Target, a gamma-glutamylcyclotransferase AIG2-like domain-containing protein from Desulfuromonadales: MTCETTLLFVYGTLRQGADHSAHQLLKREAKLIARGYMRGRLYEIDDYPGAVWSEAGNDQVVGELYQLLEADSLLETLDDYEEAGENYPEPREYKRCRVTVEREDKTKVVAWCYLYNRPTAGLRSVVSGDWCE

Starting design, a 74-residue minibinder: SQQEEEDDELQYQLMTQILILRARLRRILRDGPPGAAEQAAATIAEIERLRPQYLAVRARRLANGAKDQYPLKQ

A model of the two together, with the target as the first chain:
């Protein structure tokens, strides 16, 4: 079953307005379809964010949902950008995972997301859940 | 035109390669793996090899009236 997940949820430097150059990867190869929310917590790593998924509490991570035009090609590029692909040594800083994302109209969809994959103890949380505010 | 499409693709590819290399460099410098100094130097050298090519295609596209679609921040 290879056609299940063609959506990508981005919450950090790939978002519109966060890093103009990095966002061009999405702008060229994907279409923005909605703002979305993932249950979880957002942390500040250095000058970039990392999110973890969590059902605990009411915290949400704010982001954007994109429909991927050529999913395999773009995901391969993003896996290199995030160093999340199989060919990168463990522990990888991010892992590409499927997550449930709620849209503003309350519908839920499954999307790919690069989740932070290192310990979060001692990291500052981003209380708003929105890296771009 | 075919030339405009080729230059659009070339600038995009060069921007993408440089972005990936910059992310790699950031991680090398932060994490300090064994051989980090040599790995960082090699990564910087590759960025510096690509940067003139990127700047040349960007300049050509701007001179031909294209928007600055694929900028690289410094």
């Amino acid at each position: 079953m290879t056609c299940e997940t063609t959506l990508l949820f981005v919450y950090g430097t790939l978002r519109q307005g966060a890093d103009h150059s990095a966002h061009q990867l999405l702008k060229r190869e994907a279409k923005l379809i909605a703002r979305g929310y993932m249950r979880g917590r957002l942390y500040e790593i250095d000058d970039y964010p990392g999110a973890v998924w969590s059902e605990a509490g009411n915290d949400q991570v704010v982001g954007e949902l994109y429909q991927l035009l050529e999913a395999d090609s773009l995901l391969e590029t993003l896996d290199d950008y995030e160093e999340a692909g199989e060919n990168y040594p463990e522990p990888r800083e991010y892992k590409r995972c499927r997550v449930t994302v709620e849209r503003e109209d309350k519908t839920k969809v499954v999307a790919w997301c690069y989740l932070y994959n290192r310990p979060t103890a001692g990291l500052r949380s981003v209380v708003s859940g929105d890296w771009c505010e | 035109s075919q030339q405009e499409e080729e230059d659009d693709e070339l600038q995009y590819q060069l921007m993408t390669q440089i972005l990936i290399l910059r992310a790699r460099l950031r991680r090398i410098l932060r994490d300090g793996p064994p051989g980090a100094a040599e790995q960082a130097a090699a990564t910087i050298a590759e960025i510096e090899r690509l940067r003139p090519q990127y700047l040349a295609v960007r300049a050509r596209r701007l001179a031909n009236g294209a928007k600055d679609q694929y900028p690289l921040k410094q």

The binder's first helix runs from target Arg28, across Leu25 and Tyr81, to an acidic patch of Glu82, Glu83 and Glu93. The binder's tail lies beside target Ser21 and Gln24. All structures and binding outcomes here are computational predictions, not measurements.

## Variant 1

Binder Tyr12 changes to Ile, Arg24 to Glu, Arg27 to Lys and Asp68 to Gln. Tyr12 rests on target Leu25 and Arg28, Arg24 grazes Glu83 and Tyr88, Arg27 pairs with the acidic patch, and Asp68 has no steady partner.

The variant scores far below the start and cannot be placed reliably. Glu24 may repel the patch, and lysine offers fewer hydrogen bonds than arginine.

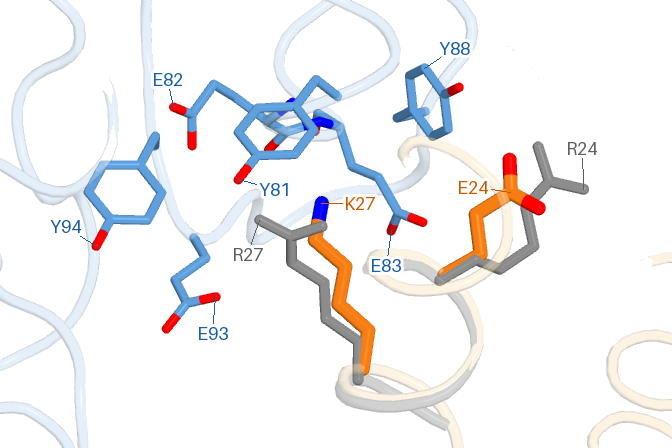
Arg27 to Lys and Arg24 to Glu, overlaid on the earlier pose near target Glu82 and Glu83, with old side chains gray, new ones orange and target residues blue. The close-ups each come from a single predicted structure, whose polar contacts are dashed; the discussion ignores those that don't recur across predictions.

## Variant 2

Binder Asp8 changes to Ile, Glu9 to Gln, Leu19 to Ile and Arg27 to Ser. Both acids form salt bridges with target Arg28, Leu19 meets Ser21 and Tyr81, and Arg27 holds the acidic patch.

The predicted effect is strongly negative, leaving no dependable pose. Removing charge pairs at both ends of the interface is a likely cause.

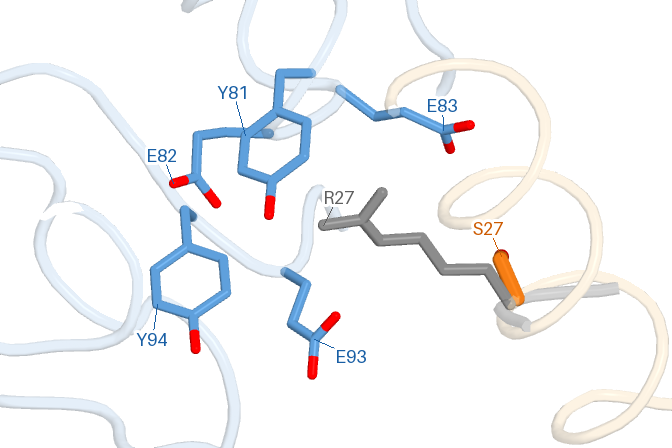
Arg27 to Ser, overlaid near target Glu82, Glu83 and Glu93.

## Variant 3

Binder Tyr12 changes to Ile, and Arg30, Gln69 and Leu72 each to Tyr. Tyr12 covers target Leu25 and Arg28, Arg30 bonds to Tyr48 and Glu93, and the tail residues brush Gln24 and Ser21.

The modelled interface deteriorates sharply, and its geometry becomes uncertain. As in variant 1, losing the Tyr12 ring may contribute.

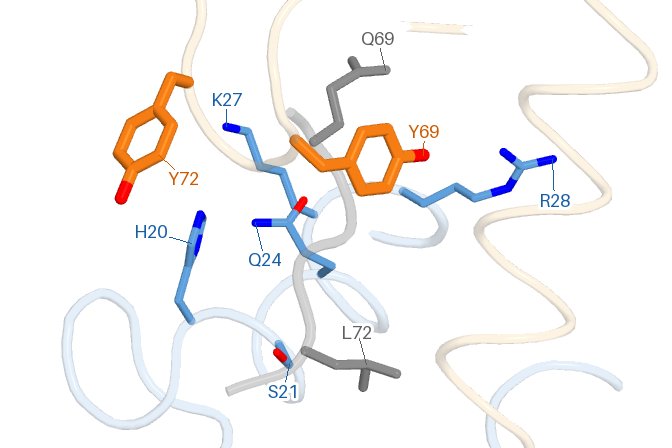
Leu72 to Tyr and Gln69 to Tyr, overlaid near target Ser21 and Gln24.

## Variant 4

Binder Tyr70 changes to Leu and Leu72 to Asn. Tyr70 lies against target Gln24 and hydrogen-bonds to Arg28, while Leu72 skims Ser21.

This design is far inferior by the score, with no trustworthy placement. Leucine cannot replace tyrosine's hydrogen bond, which may loosen the tail.

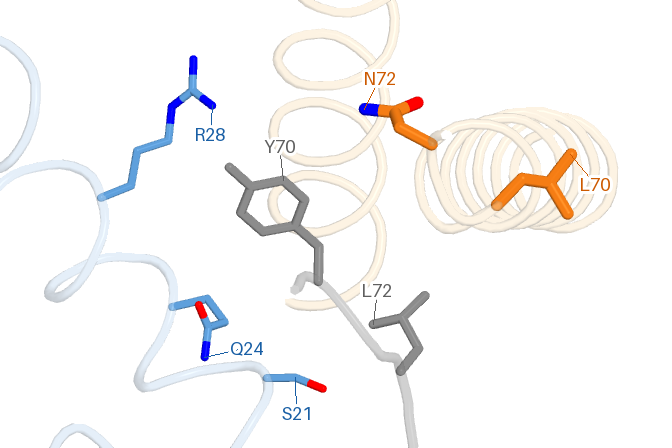
Tyr70 to Leu and Leu72 to Asn, overlaid near target Ser21, Gln24 and Arg28.

## Variant 5

Binder Asp8 changes to Tyr, Glu9 to Asp, Leu19 to Phe and Gln69 to Asn. The original acids pair with target Arg28, Leu19 contacts Ser21 and Tyr81, and Gln69 grazes Gln24.

The variant is predicted to bind much more weakly. It docks differently, with Phe19 against target Leu25, Glu29 and Leu74, among others. Both Arg28 salt bridges disappear, and the ring may be too bulky for leucine's place.

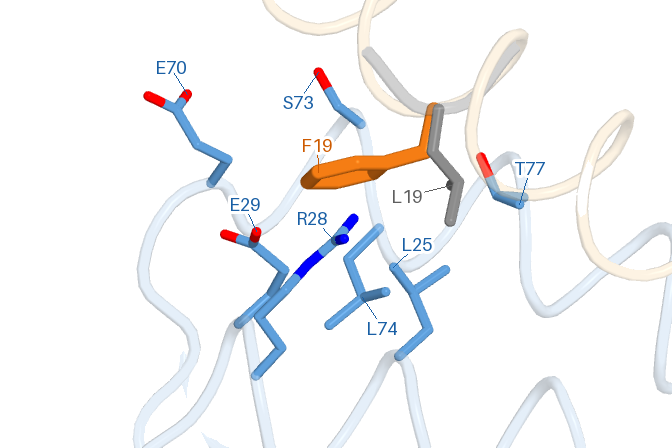
Leu19 to Phe near target Leu25, Glu29 and Leu74, with the earlier binder superimposed.

## Variant 6

Binder Asp8, a partner of target Arg28, changes to Tyr, and Lys73, lightly touching target Ser21, to Val.

The result scores far below the start. In an altered pose, Val73 meets target Glu82, Tyr94 and Tyr114, while Tyr8 brushes His20. Either lost charge may help orient the binder.

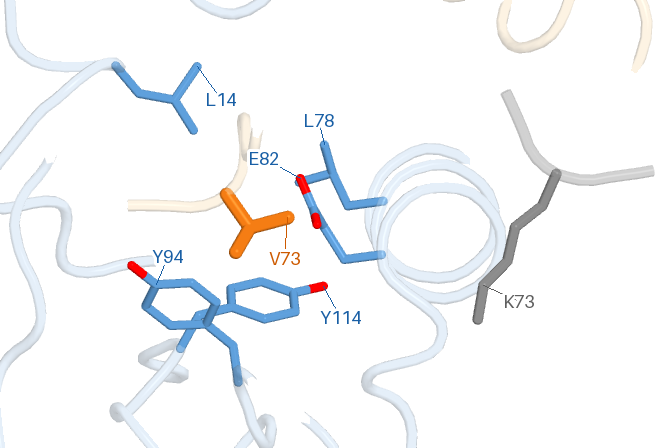
Lys73 to Val near target Glu82, Tyr94 and Tyr114, with the earlier binder superimposed.

## Variant 7

Binder Glu9 changes to Asn, Tyr12 to Arg, Arg27 to Tyr and Pro71 to Gly. Glu9 and Tyr12 engage target Arg28, Arg27 the acidic patch, and Pro71 His20 and Ser21.

The modelled interface deteriorates greatly, and no clear pose emerges. Charge mismatch is plausible: the binder turns more positive near target Arg28 and less positive near the acids.

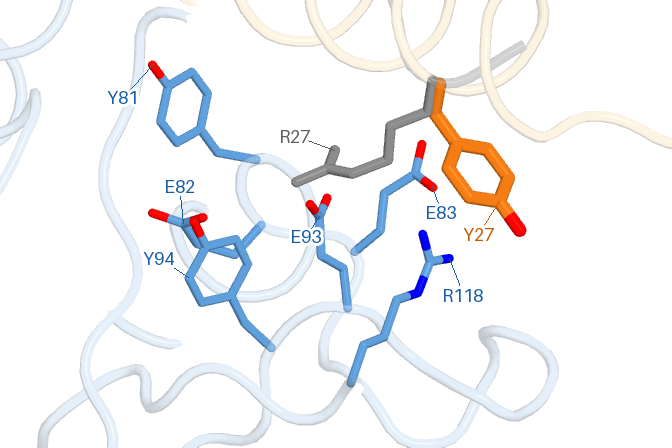
Arg27 to Tyr, overlaid near target Glu82, Glu83 and Glu93.

## Variant 8

Binder Glu9, paired with target Arg28, changes to Leu, and Ala23, nestled against target Tyr81, to Thr.

The predicted effect is negative. Leu9 touches Arg28 without a salt bridge, and Thr23 only grazes target Tyr81 and Glu83. The missing charge or threonine's branched shape could be responsible.

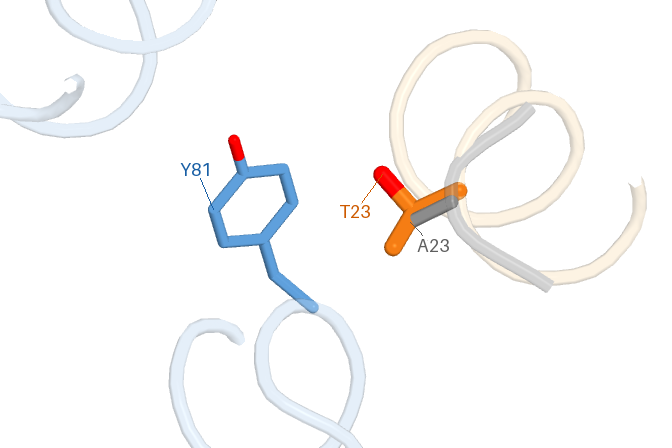
Ala23 to Thr beside target Tyr81.

## Variant 9

Binder Ile20 changes to Leu and Gln69 to Glu. Ile20 sits on target Asp80 and Tyr81, and Gln69 just reaches Gln24.

Binding is predicted to be much weaker. Both new residues keep the same partners, so the contacts do not explain the loss.

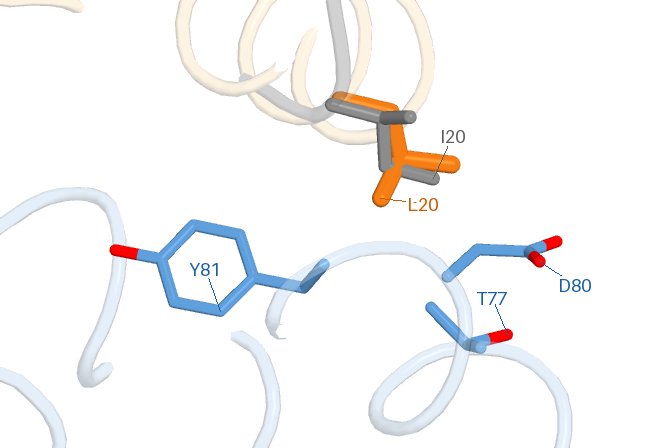
Ile20 to Leu beside target Thr77, Asp80 and Tyr81.

## Variant 10

Binder Arg26 changes to His, Arg30 to Lys, Asp31 to Tyr and Gln69 to Asp. Arg26 skims target Tyr48, and Arg30 bonds to Tyr48 and Glu93 but lies near the like-charged Arg118. Asp31 pairs with that arginine, and Gln69 brushes target Gln24.

The variant scores above the start and becomes the best design so far, carrying all four changes forward. His26 leans on target Tyr48, Lys30 pairs with Asp46, and Tyr31 lies against Glu93 and Arg118, hydrogen-bonding to the former. Asp69 remains peripheral. Added ring packing and reduced repulsion may outweigh the lost bonds.

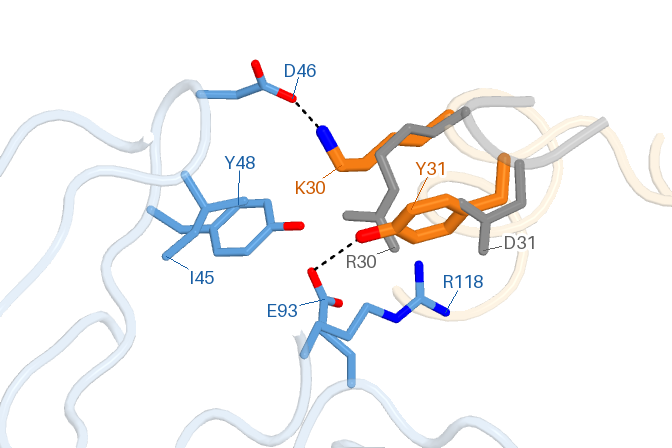
Arg30 to Lys and Asp31 to Tyr among target Asp46, Glu93 and Arg118.

## Variant 11

Binder Met15, now touching target Gln24, changes to Phe, and Thr16, against target Leu25, to Val.

The modelled interface improves, and both changes join the best design so far. Phe15 spans target Ser21 and Gln24, while Val16 grazes Leu25 and Thr77. Binder Tyr12 gains contact with target Leu25 and a hydrogen bond to Glu29, and binder Leu19 reaches target Ala22. Together the changes seem to seat the helix more snugly.

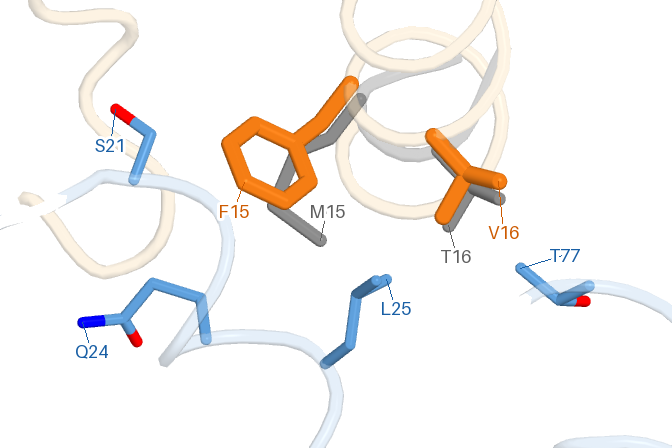
Met15 to Phe and Thr16 to Val near target Ser21, Gln24 and Leu25.

## Variant 12

Binder Arg24 changes to Tyr and Arg27 to Leu. Arg24 now pairs with target Glu83, while Arg27 bridges to Glu82 and Glu93 and hydrogen-bonds to the backbone of Tyr81 and Glu82.

This scores far below the best design so far, with no reliable docking. The acidic patch probably needs the positive partners it has lost.

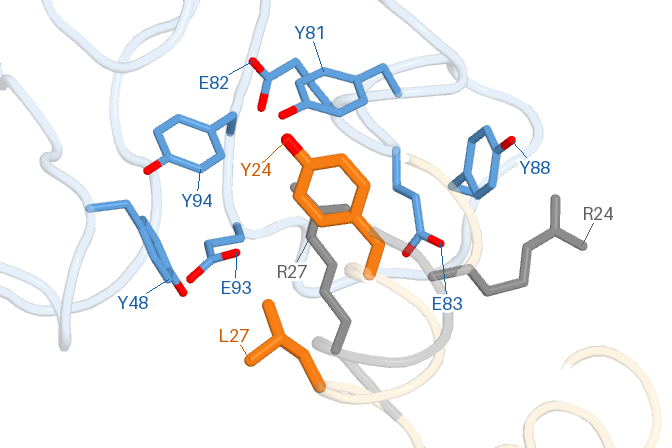
Arg27 to Leu and Arg24 to Tyr, overlaid near target Glu82, Glu83 and Glu93.

## Variant 13

Binder Arg27, in the acidic patch, changes to Asn, and Tyr31, on target Glu93 and Arg118, to Trp.

The variant is inferior by the score. Asn27 hydrogen-bonds to target Glu83, which loses its salt bridge with binder Arg24. Trp31 keeps tyrosine's packing without its hydrogen bond. Short, neutral asparagine appears to replace only part of arginine's network.

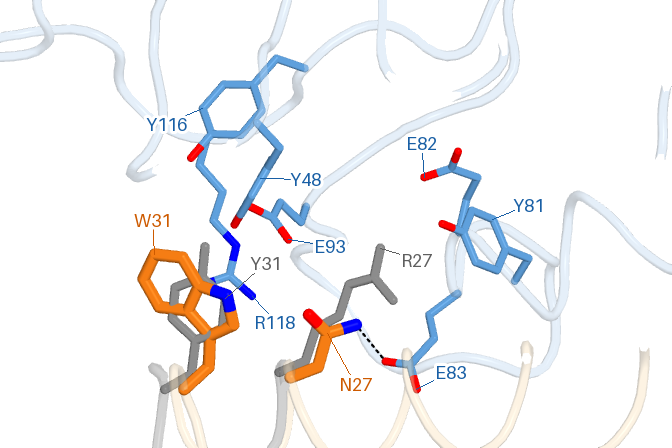
Arg27 to Asn and Tyr31 to Trp near target Glu83, Glu93 and Arg118.

## Variant 14

Binder Pro71 changes to Tyr and Leu72 to Asn. The Pro71 backbone hydrogen-bonds to target Ser21, which Leu72 lightly touches.

The predicted effect is strongly negative, and the placement is unresolved. Proline may hold the tail in shape, though Asn72, shared with variant 4, could also be at fault.

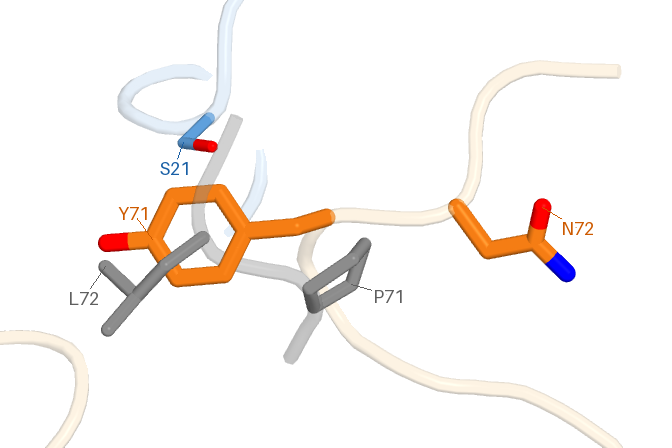
Pro71 to Tyr and Leu72 to Asn, overlaid near target Ser21.

## Variant 15

Binder Tyr12 changes to Ile and Leu19 to Lys. Tyr12 contacts target Leu25, Arg28 and Glu29, while Leu19 sits among Ser21, Ala22, Leu25 and Tyr81.

The modelled interface deteriorates severely, giving no credible pose. Burying a charge among largely nonpolar neighbours is probably costly, as is losing the ring.

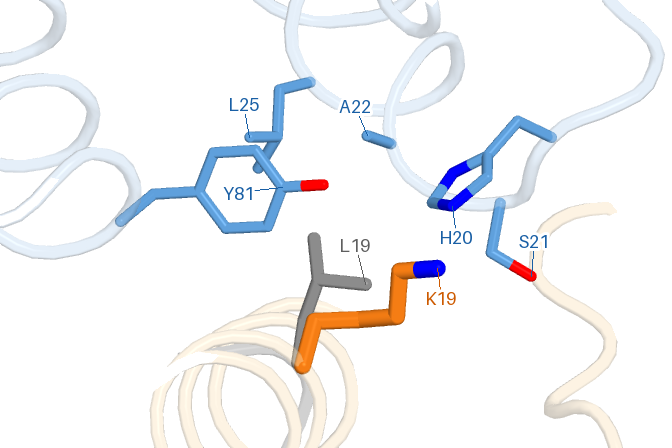
Leu19 to Lys, overlaid near target Ala22, Leu25 and Tyr81.

## Variant 16

Binder Tyr12 changes to Arg, Leu19 to Val, Lys30 to Arg and Tyr31 to Trp. Their target partners include Arg28, Tyr81, Asp46 and Glu93, respectively.

The design is predicted to bind far more weakly. Val19 and Trp31 keep most contacts, and Arg30 touches Asp46 without a salt bridge. Arg12 finds no steady partner, and binder Glu9 loses its bridge to Arg28, suggesting that the added positive charge disturbs this region.

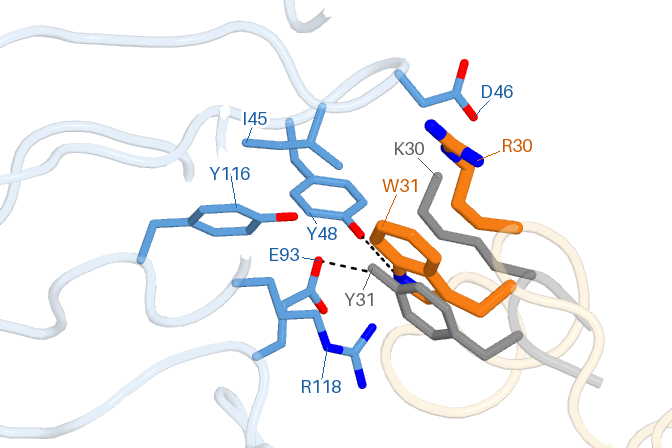
Tyr31 to Trp and Lys30 to Arg near target Asp46, Tyr48 and Glu93.

## Variant 17

Binder Tyr12, hydrogen-bonded to target Glu29, changes to Phe, and Phe15, on target Ser21 and Gln24, returns to Met.

The variant scores below the best design so far. Phe12 retains only target Arg28 and Met15 only Gln24, while binder Leu19 loses target Ala22 and Tyr81. The Tyr12 hydroxyl, the Phe15 ring or both may help position the helix.

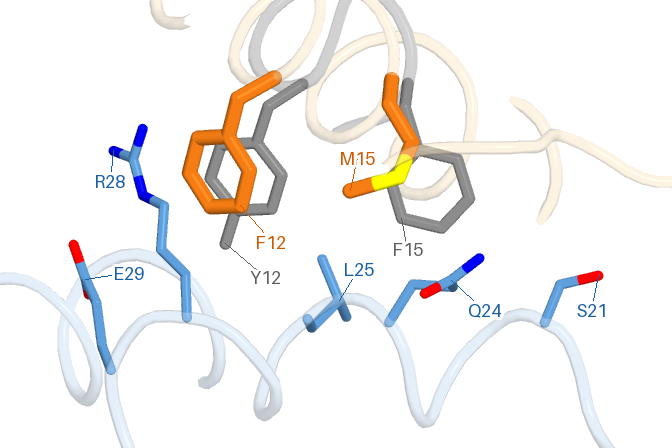
Tyr12 to Phe and Phe15 to Met near target Gln24, Arg28 and Glu29.

## Variant 18

Binder Glu9, paired with target Arg28, changes to Asp, and Phe15, covering target Ser21 and Gln24, to Tyr.

The result is far inferior by the score. Asp9 keeps the salt bridge and Tyr15 hydrogen-bonds to the Ser21 backbone, but binder Tyr12 loses target Leu25 and Glu29. Even conservative changes may shift a helix enough to unseat a neighbour.

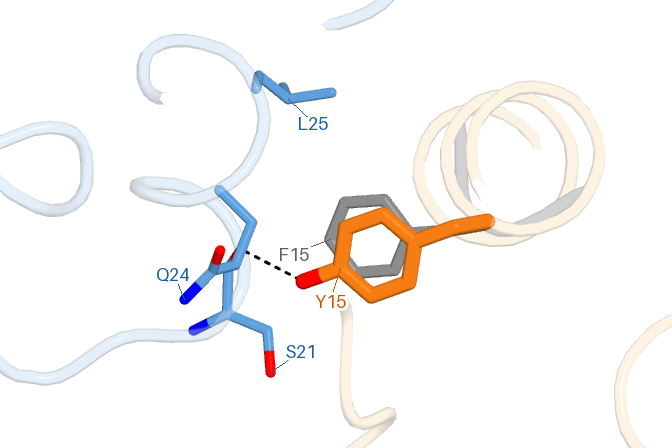
Phe15 to Tyr beside target Ser21, Gln24 and Leu25.

## What the target wants

The best design overall is variant 11, which scores far above the start and has a confidently predicted interface: SQQEEEDDELQYQLFVQILILRARLHRILKYGPPGAAEQAAATIAEIERLRPQYLAVRARRLANGAKDDYPLKQ

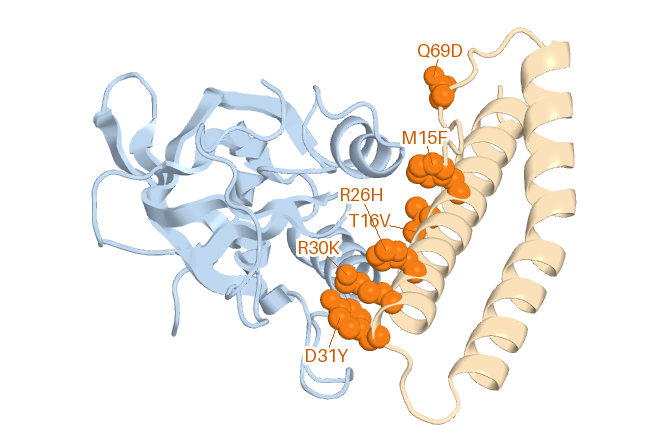
The final complex, with the target pale blue, the binder pale orange and side chains that differ from the start as orange spheres.

The predictions favor a helix with matched charges around a nonpolar centre. At one end, binder Asp8 and Glu9 pair with target Arg28, and Tyr12 supplies a ring for packing and a hydroxyl for target Glu29. In the centre, aromatic Phe15, aliphatic Leu19 and Ile20, and small Ala23 cover the target surface around Ser21, Leu25 and Tyr81.

At the other end, binder Arg24 and Arg27 meet the acidic patch. His26, Lys30 and Tyr31 are favored as a group, facing target Tyr48, Asp46, Glu93 and Arg118. In the tail, binder Tyr70 bonds to target Arg28, Pro71 to Ser21 and Lys73 to Asp19.

The predictions argue against removing the charges at binder positions 8, 9 and 27, placing positive residues at 12 or 19, and replacing the tail's contact residues. Every variant combines changes, so these preferences for individual positions remain inferences.